The target is a hemerythrin-like domain-containing protein from Rhodocyclales: MFTIDWTPDLEVGVAEIDEDHRVMVAMLNRIMKAGGRHETTQAVLEELGRYTLHHFEREERLMVECRYEFADLHRREHRALYDEIRHQIDDLIARERRLSELAKFMQRWLLRHIVAEDRLLALAIRRHRETQVTAESED

The starting binder is a nanobody, numbered sequentially along its chain: QVQLVESGGGLVQPGGSLRLSCAASRSILSIFEMGWYRQAPGKERESVASHFLEGIKVYADSVKGRFTISRDNAKNTVYLQMNSLKPEDTAVYYCTTAEGYRSPESWGQGTQVTVSS

Predicted complex (target, then binder):
């Protein structure tokens, strides 16, 4: 099993998003440290699933705030990814998936989401917020 | 399709070191994850180390502090430096690529690492 060490390289530069990512990494690390005790692992996985949904909802509100150009694509990816996370958890509960397989899947989606998807969103959010500060100053 | 060729495996005494290389058939600059899996006889394949874009690296807990993954984008090559080798590290080591969040899309043929006195 593995744990993900939080480093500045994982930060996307939007505090709300970075905090969500830290919480999700911490939950995944708890699952890995629990060592596969089934009932404990299942409970933390369900909590991670709920938190992931709340994180996606936060991002979608931020996408509305900044009129994010790729909002429809990002929403579709959120729905597809959440459905896949749900499926993977259900397979583990039914003993149709090993914990090591689930752990690697969760690592990949989380890191891909941070690095490939949320960096672009975070850039758009930061640009929008800078424009709003400038507009308020020019009143 | 990416073709992957591993090299550098062999027999080594406990406490020894080996460096595995994985040459890719095309540019690895934009490949999201390159990594190493291993499989010992009678065991499941396990992820050993992964090198993600933006310099992010993840290791199995059993190898943290002993193994180092690196990329050389100019040579389209991924390395696994293995130090302080233990008999438990004995396995076939596979180089992999992954673009999504599911199982790796490409696998090398594997290279045997044997740690024995």
């Amino acid at each position: 099993m593995f744990t993900i060490d939080w480093t500045p390289d994982l930060e996307v530069g939007v505090a709300e998003i970075d905090e969500d990512h830290r919480v999700m990494v911490a939950m995944l690390n708890r699952i890995m440290k629990a060592g596969g005790r089934h009932e404990t692992t299942q409970a933390v996985l369900e909590e991670l699933g709920r938190y992931t949904l709340h994180h996606f909802e936060r991002e979608e509100r931020l996408m509305v705030e900044c009129r994010y150009e790729f909002a429809d694509l990002h929403r579709r990816e959120h729905r597809a990814l959440y459905d896949e996370i749900r499926h993977q958890i259900d397979d583990l509960i039914a003993r149709e998936r090993r914990l090591s397989e689930l752990a690697k899947f969760m690592q990949r989606w989380l890191l891909r989401h941070i690095v490939a998807e949320d960096r672009l969103l975070a850039l758009a959010i930061r640009r929008h917020r800078e424009t709003q500060v400038t507009a308020e100053s020019e009143d | 399709q990416v073709q992957l060729v591993e090299s550098g495996g062999g027999l080594v005494q406990p406490g020894g070191s080996l460096r595995l290389s994985c040459a890719a058939s095309r540019s690895i600059l934009s490949i999201f994850e390159m990594g190493w899996y291993r499989q010992a006889p009678g065991k499941e394949r396990e992820s050993v180390a992964s090198h993600f874009l933006e310099g992010i690296k993840v290791y199995a807990d059993s190898v943290k502090g002993r193994f180092t993954i690196s990329r050389d984008n100019a040579k389209n090559t991924v390395y696994l430096q293995m130090n302080s080798l233990k008999p438990e590290d004995t396995a076939v080591y596979y180089c992999t690529t992954a673009e999504g969040y599911r199982s790796p899309e490409s696998w090398g043929q594997g290279t045997q690492v044997t740690v024995s006195s």

All structures and outcomes here are computational predictions, judged at the binding interface, rather than measurements.

## Two aromatic residues

What do Phe52→Ile in the binder's CDR2 loop and Tyr101→Phe in CDR3 do together? The variant ranks lower. Phe101 meets the same target residues as tyrosine, but Ile52 only grazes target Leu111 and Val115, whereas Phe52 rests against Gln107 and Leu111. Losing that ring is the likelier cost, and the starting design remains the template.

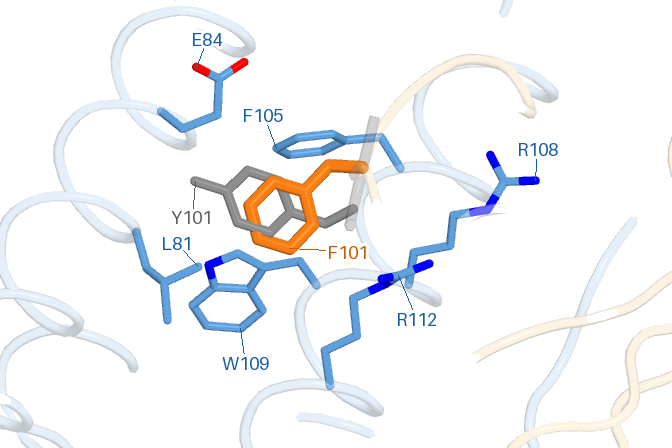
Tyr101→Phe near target Phe105, Arg108 and Trp109, with the old side chain gray, the new one orange and target residues blue. Only one of the repeated predictions is pictured each time, with dashes for its possible hydrogen bonds; the text follows the consensus of the predictions, so the two can differ.

## A shorter acid

How does Glu33→Asp in CDR1 fare alongside Phe52→Leu? The pair is predicted to be strongly deleterious, with no reliable binding pose. Glu33 forms salt bridges with target Lys104 and Arg108, which the shorter aspartate may struggle to reach, though the missing ring could also matter.

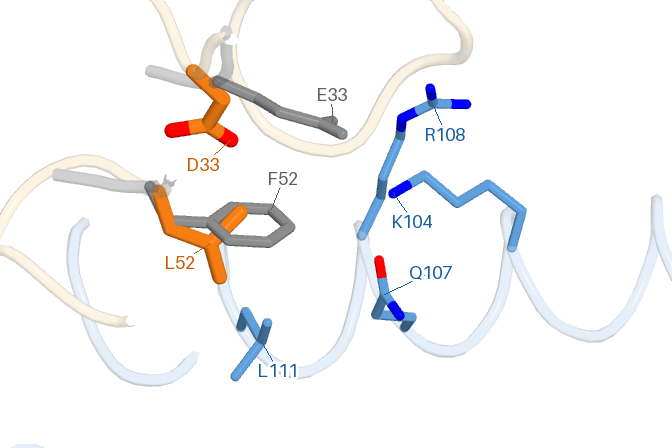
Glu33→Asp and Phe52→Leu, laid onto the template's pose near target Lys104, Arg108 and Leu111.

## Proline in CDR3

What if Tyr101→Pro accompanies Gly55→Asn and Val58→Ile in CDR2? This variant ranks far lower and cannot be placed with confidence. In the template, Tyr101 lies against target Leu81, Phe105, Arg108, Trp109 and Arg112, Val58 meets Phe2 and Gln107, and Gly55 has no stable partner. Adding proline and removing glycine both restrict the backbone, but no single mutation can be blamed.

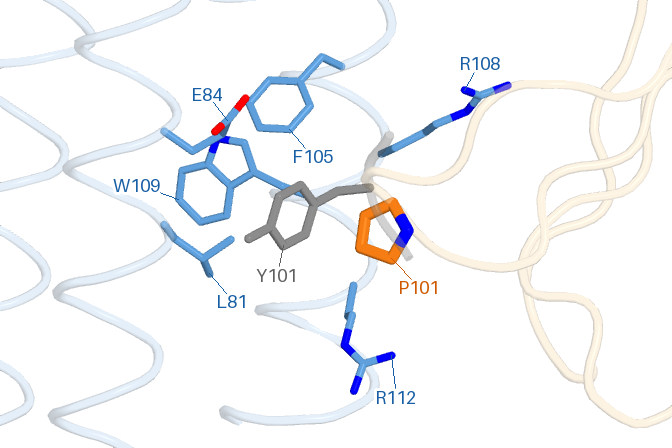
Tyr101→Pro beside target Phe105, Arg108, Trp109 and Arg112.

## Reversing a charge

What follows from Glu33→Lys with Gly100→Ser in CDR3? The predicted effect is strongly deleterious, and the pose becomes uncertain. Gly100 only brushes target Arg108, so suspicion falls on Lys33, which puts a positive charge where an acid pairs with target Lys104 and Arg108.

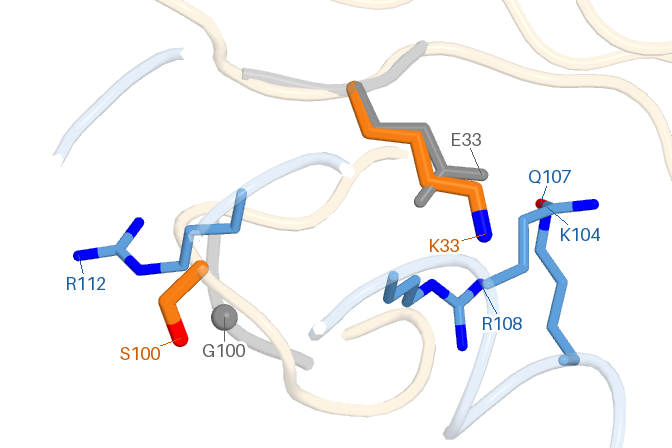
Glu33→Lys and Gly100→Ser, overlaid on the template's pose near target Lys104 and Arg108.

## Moving an acid between loops

How do Glu54→Gly in CDR2, Gly100→Asp and Tyr101→Pro combine? They are predicted to be beneficial, and this variant becomes the template. Position 54 trades contact with target Val115 for a backbone hydrogen bond to Arg119, perhaps allowed by glycine's flexibility. Pro101 keeps tyrosine's target partners except Leu81, so proline can fit here, while Asp100 makes no lasting contact.

Elsewhere, binder Ser50, Arg102 and Glu105 gain contacts with target Phe2, Trp109 and Arg108, respectively, as framework residues Tyr37, Glu44 and Ser47 lose contacts. The credit belongs to the combination.

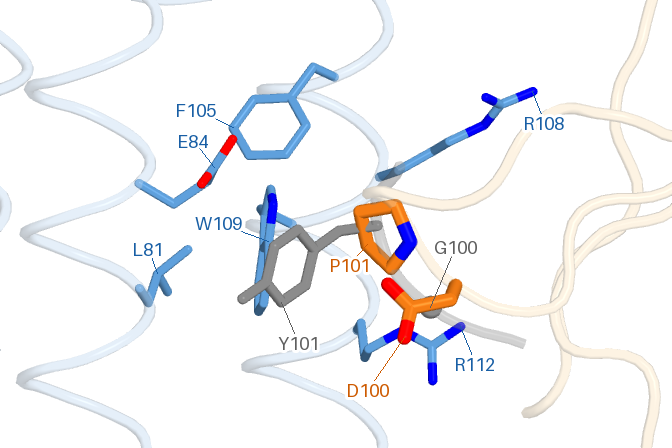
Tyr101→Pro and Gly100→Asp near target Arg108, Trp109 and Arg112.

## Two glutamates and a valine

Where do Phe32→Glu in CDR1, Gly54→Val and Pro101→Glu leave the new template? The variant ranks far lower, even though Glu101 forms a salt bridge with target Arg112. Position 32 shifts from target Arg112 to Arg108, Val54 touches Val115 instead of bonding to Arg119, and binder Asp61 loses its backbone hydrogen bond with target Met1. The added charge pair apparently cannot repay these changes.

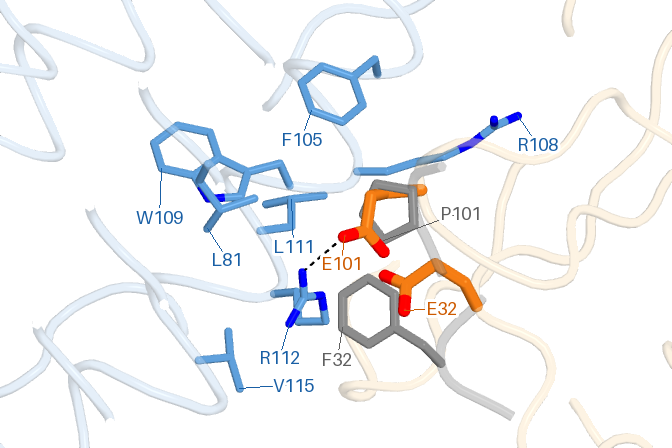
Pro101→Glu and Phe32→Glu near target Arg108, Trp109 and Arg112.

## Three neighbors in CDR3

What about Asp100→Glu, Pro101→Gln and Arg102→Ser? Together they are predicted to be deleterious. Gln101 adds a hydrogen bond to target Arg112 but leaves Phe105, and Ser102 lacks arginine's contact with target Trp109. Position 100 stays unengaged. The lost packing against aromatic rings plausibly outweighs the new bond.

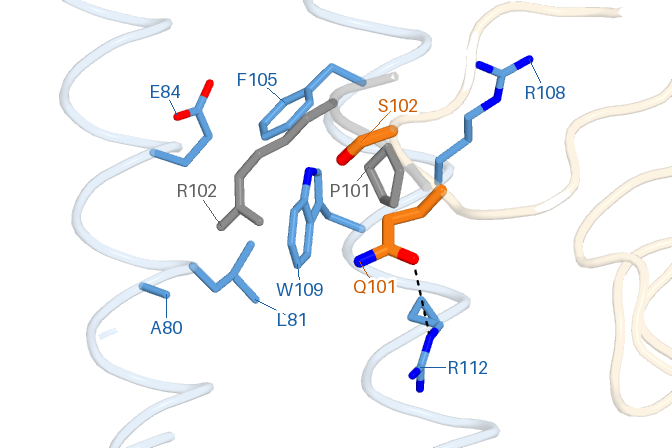
Pro101→Gln and Arg102→Ser beside target Phe105, Trp109 and Arg112.

## Two amides and a valine

How does Pro101→Gln fare with Gly54→Asn and Arg102→Val instead? The variant ranks far below the template and has no dependable pose. These mutations may disturb the backbone bond to target Arg119 and the packing around Trp109 at once, although their shares cannot be separated.

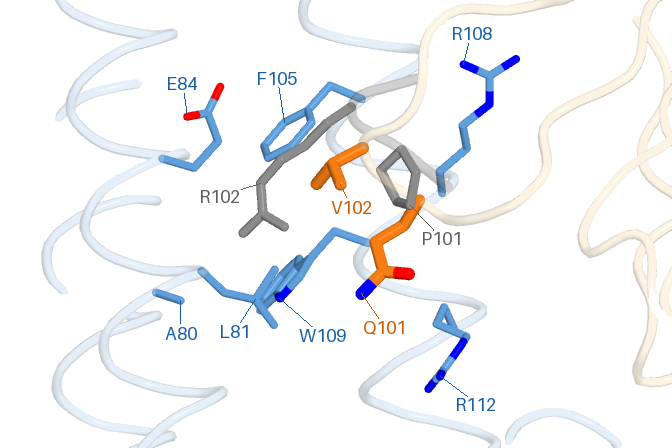
Pro101→Gln and Arg102→Val near target Phe105 and Trp109.

## Two glycines

What happens with Ser30→Gly in CDR1 and Arg102→Gly? The prediction is strongly deleterious. Position 30 has no regular target partner before or after, while Gly102 gives up the contact with target Trp109. That loss may be responsible, as may the extra flexibility of both loops.

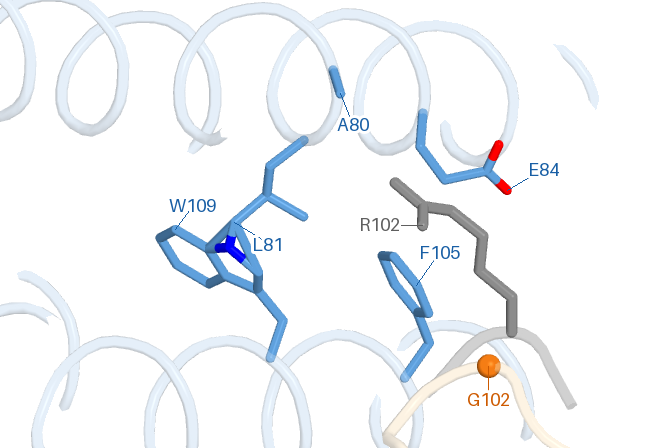
Arg102→Gly near target Glu84, Phe105 and Trp109.

## Aliphatic side chains for rings

How does the template respond to Phe32→Val and Phe52→Met? The variant ranks much lower, and its placement is unresolved. The template's rings lie against target Arg112 and Leu111, respectively. Small valine and flexible methionine probably cannot reproduce those broad, flat surfaces.

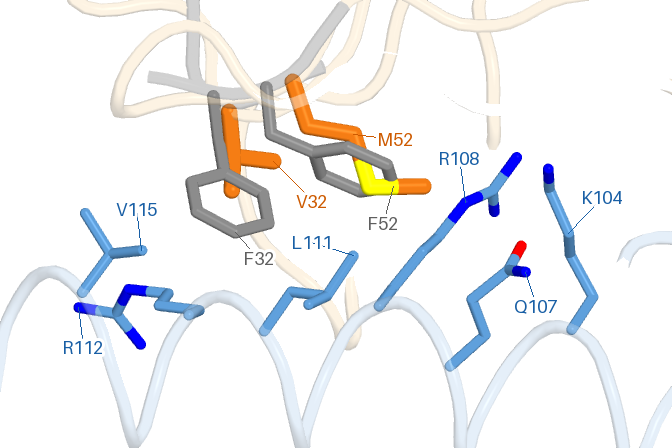
Phe52→Met and Phe32→Val beside target Leu111 and Arg112.

## Larger aliphatic side chains

What comes of Val58→Ile with Ala98→Leu in CDR3? The variant ranks higher and becomes the template. Val58 touches only target Phe2, whereas Ile58 also reaches Ile4 and Gln107. Leu98 settles against target Arg108, which alanine hardly reaches. Both seem to fill spare room. Binder Asp100 also gains a salt bridge with target Arg112, while binder Glu105 loses its packing against Arg108.

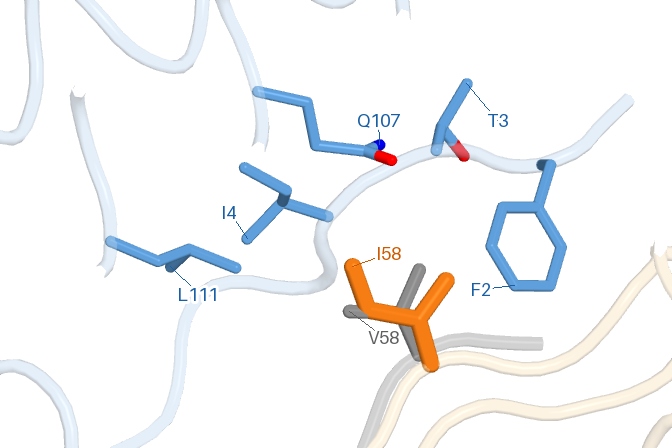
Val58→Ile beside target Phe2, Ile4 and Gln107.

## Hydroxyl groups in CDR3

What is the effect of Leu98→Ser and Asp100→Tyr? It is predicted to be strongly deleterious, and no trustworthy pose emerges. Serine offers little nonpolar surface to target Arg108, and tyrosine cannot form a salt bridge with Arg112, so both newly gained interactions are probably lost.

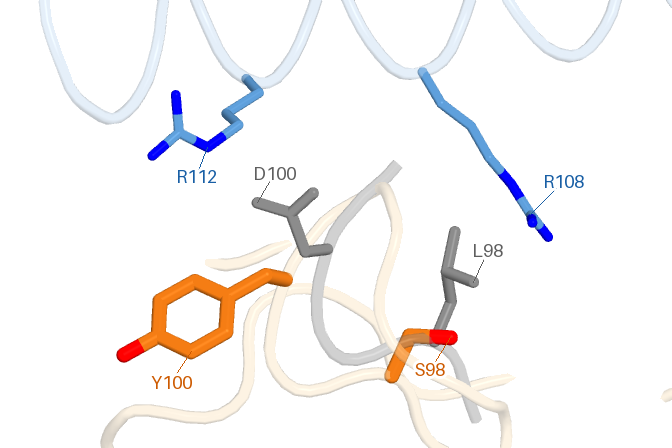
Asp100→Tyr and Leu98→Ser near target Arg108 and Arg112.

## One shorter, one bulkier

How does Glu33→Asp do when paired with Leu98→Tyr? This variant ranks far lower, without a settled pose. Both template residues engage target Arg108, Glu33 through charge and Leu98 through packing. A shorter acid may fall out of reach, and a bulky ring may crowd the arginine.

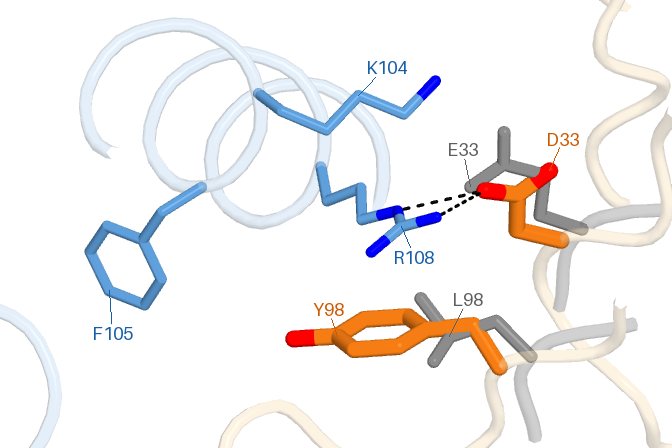
Glu33→Asp and Leu98→Tyr near target Lys104 and Arg108.

## Replacing two acids

What do Glu33→Lys, Leu98→Val and Asp100→Phe produce? The outcome is predicted to be strongly deleterious, with the binder's position in doubt. The acids that pair with target Arg108 and Arg112 are gone, and valine has less reach than leucine. Lys33 may also be repelled by this positive surface.

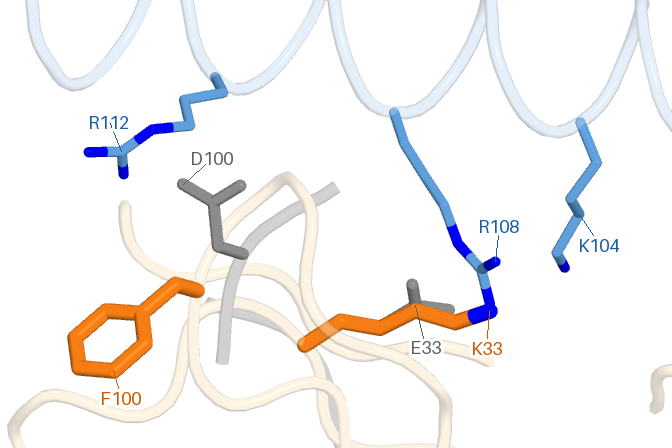
Glu33→Lys and Asp100→Phe, laid onto the template's pose near target Arg108 and Arg112.

## Neighbors in CDR1

Where does Phe32→Trp with Glu33→Asp land? It ranks far lower and yields no convincing complex. In this template, Phe32 nestles among target Arg108, Leu111 and Arg112, where tryptophan may be too large. Shortening Glu33 could equally break its salt bridge with target Arg108.

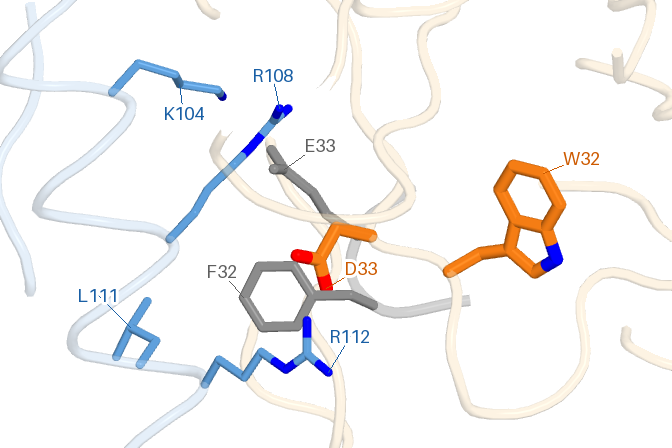
Phe32→Trp and Glu33→Asp beside target Arg108, Leu111 and Arg112.

## Across CDR1 and CDR2

What if Phe32→Tyr joins Leu53→Ala and Gly54→Lys? The trio is predicted to be strongly deleterious, leaving the pose unclear. Leu53 only skims target Val115, so the other mutations seem likelier causes. Lys54 brings positive charge where glycine bonds to target Arg119, and Tyr32 adds a hydroxyl to a ring already in close contact.

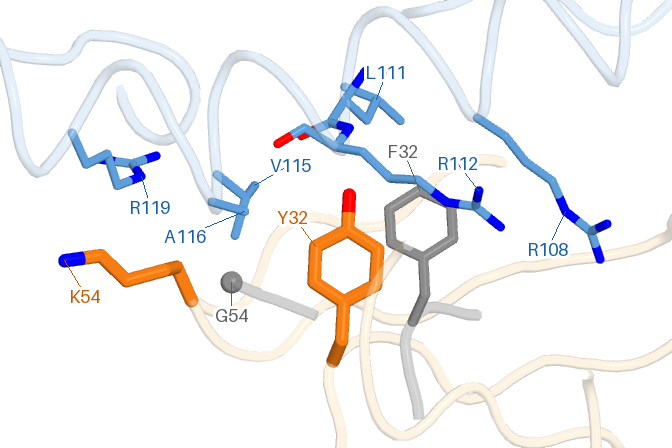
Phe32→Tyr and Gly54→Lys near target Leu111, Arg112 and Arg119.

## Restoring starting residues

How do the reversions Ile58→Val and Pro101→Tyr compare with the template? Together they rank lower. Val58 loses target Gln107, and Tyr101 gains Phe105 but leaves Arg108. The salt bridge between binder Asp100 and target Arg112 also disappears. New hydrogen bonds from binder Asp61 and Lys64 to target Thr3 apparently do not compensate.

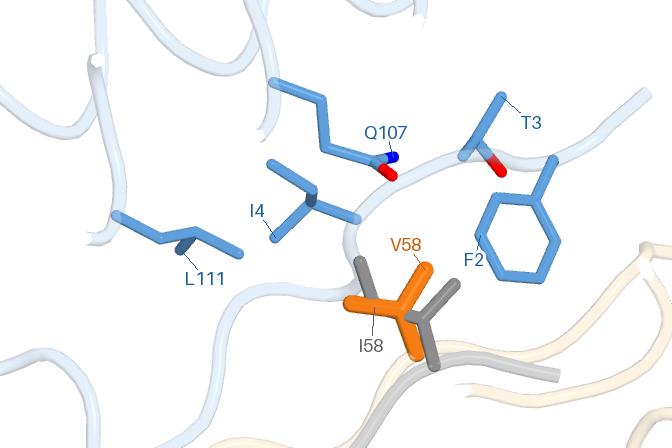
Ile58→Val beside target Phe2, Ile4 and Gln107.

## Two small polar residues

What do Ile28→Thr in CDR1 and Gly55→Asn bring? They are predicted to be beneficial, and both are kept. The contacts do not explain why: position 28 has no stable target partner, and position 55 only brushes target Asp9, before and after. Asn55, Ile58 and Pro101, which together rank far lower in the starting design, now coexist, suggesting that their effect depends on the surrounding sequence.

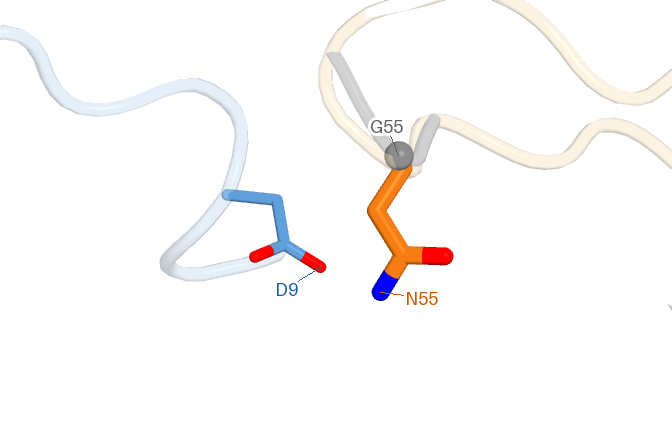
Gly55→Asn near target Asp9.

## What the predictions favor

This last variant is the best overall, ranking far higher than the start with a confidently predicted interface. It carries Ile28→Thr, Glu54→Gly, Gly55→Asn, Val58→Ile, Ala98→Leu, Gly100→Asp and Tyr101→Pro.

Its sequence is: QVQLVESGGGLVQPGGSLRLSCAASRSTLSIFEMGWYRQAPGKERESVASHFLGNIKIYADSVKGRFTISRDNAKNTVYLQMNSLKPEDTAVYYCTTLEDPRSPESWGQGTQVTVSS

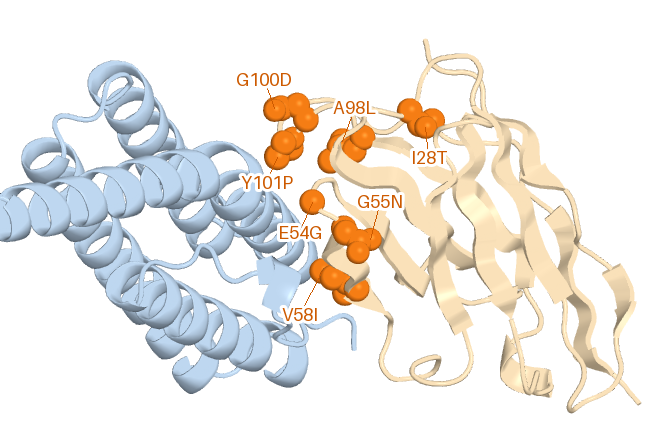
The whole final complex, with the target pale blue, the binder pale orange and side chains that differ from the start as orange spheres.

The predictions favor a binder that meets the target's helical arginines with both charge and packing. Binder Glu33 and Glu105 pair with target Arg108, and binder Asp100 with target Arg112. Around them, the binder supplies nonpolar surface through phenylalanine at 32, leucine at 98 and proline at 101. Its Pro101 and long Arg102 cover target Trp109, while Gly54 offers its backbone to target Arg119.

Hydrophobic side chains are also favored in CDR2: Phe52 against target Leu111, Ile56 against Leu10 and Leu111, and Ile58 against Phe2 and Ile4. In the framework, Asp61 makes a backbone hydrogen bond with target Met1, and Lys64 a salt bridge with target Asp5.

The predictions disfavor shortening Glu33 or reversing its charge, replacing Phe32 or Phe52, giving position 54 a side chain, trimming Arg102, and exchanging Leu98 for a smaller or aromatic residue. Because every variant combines mutations, these preferences are inferred from recurring patterns rather than isolated effects.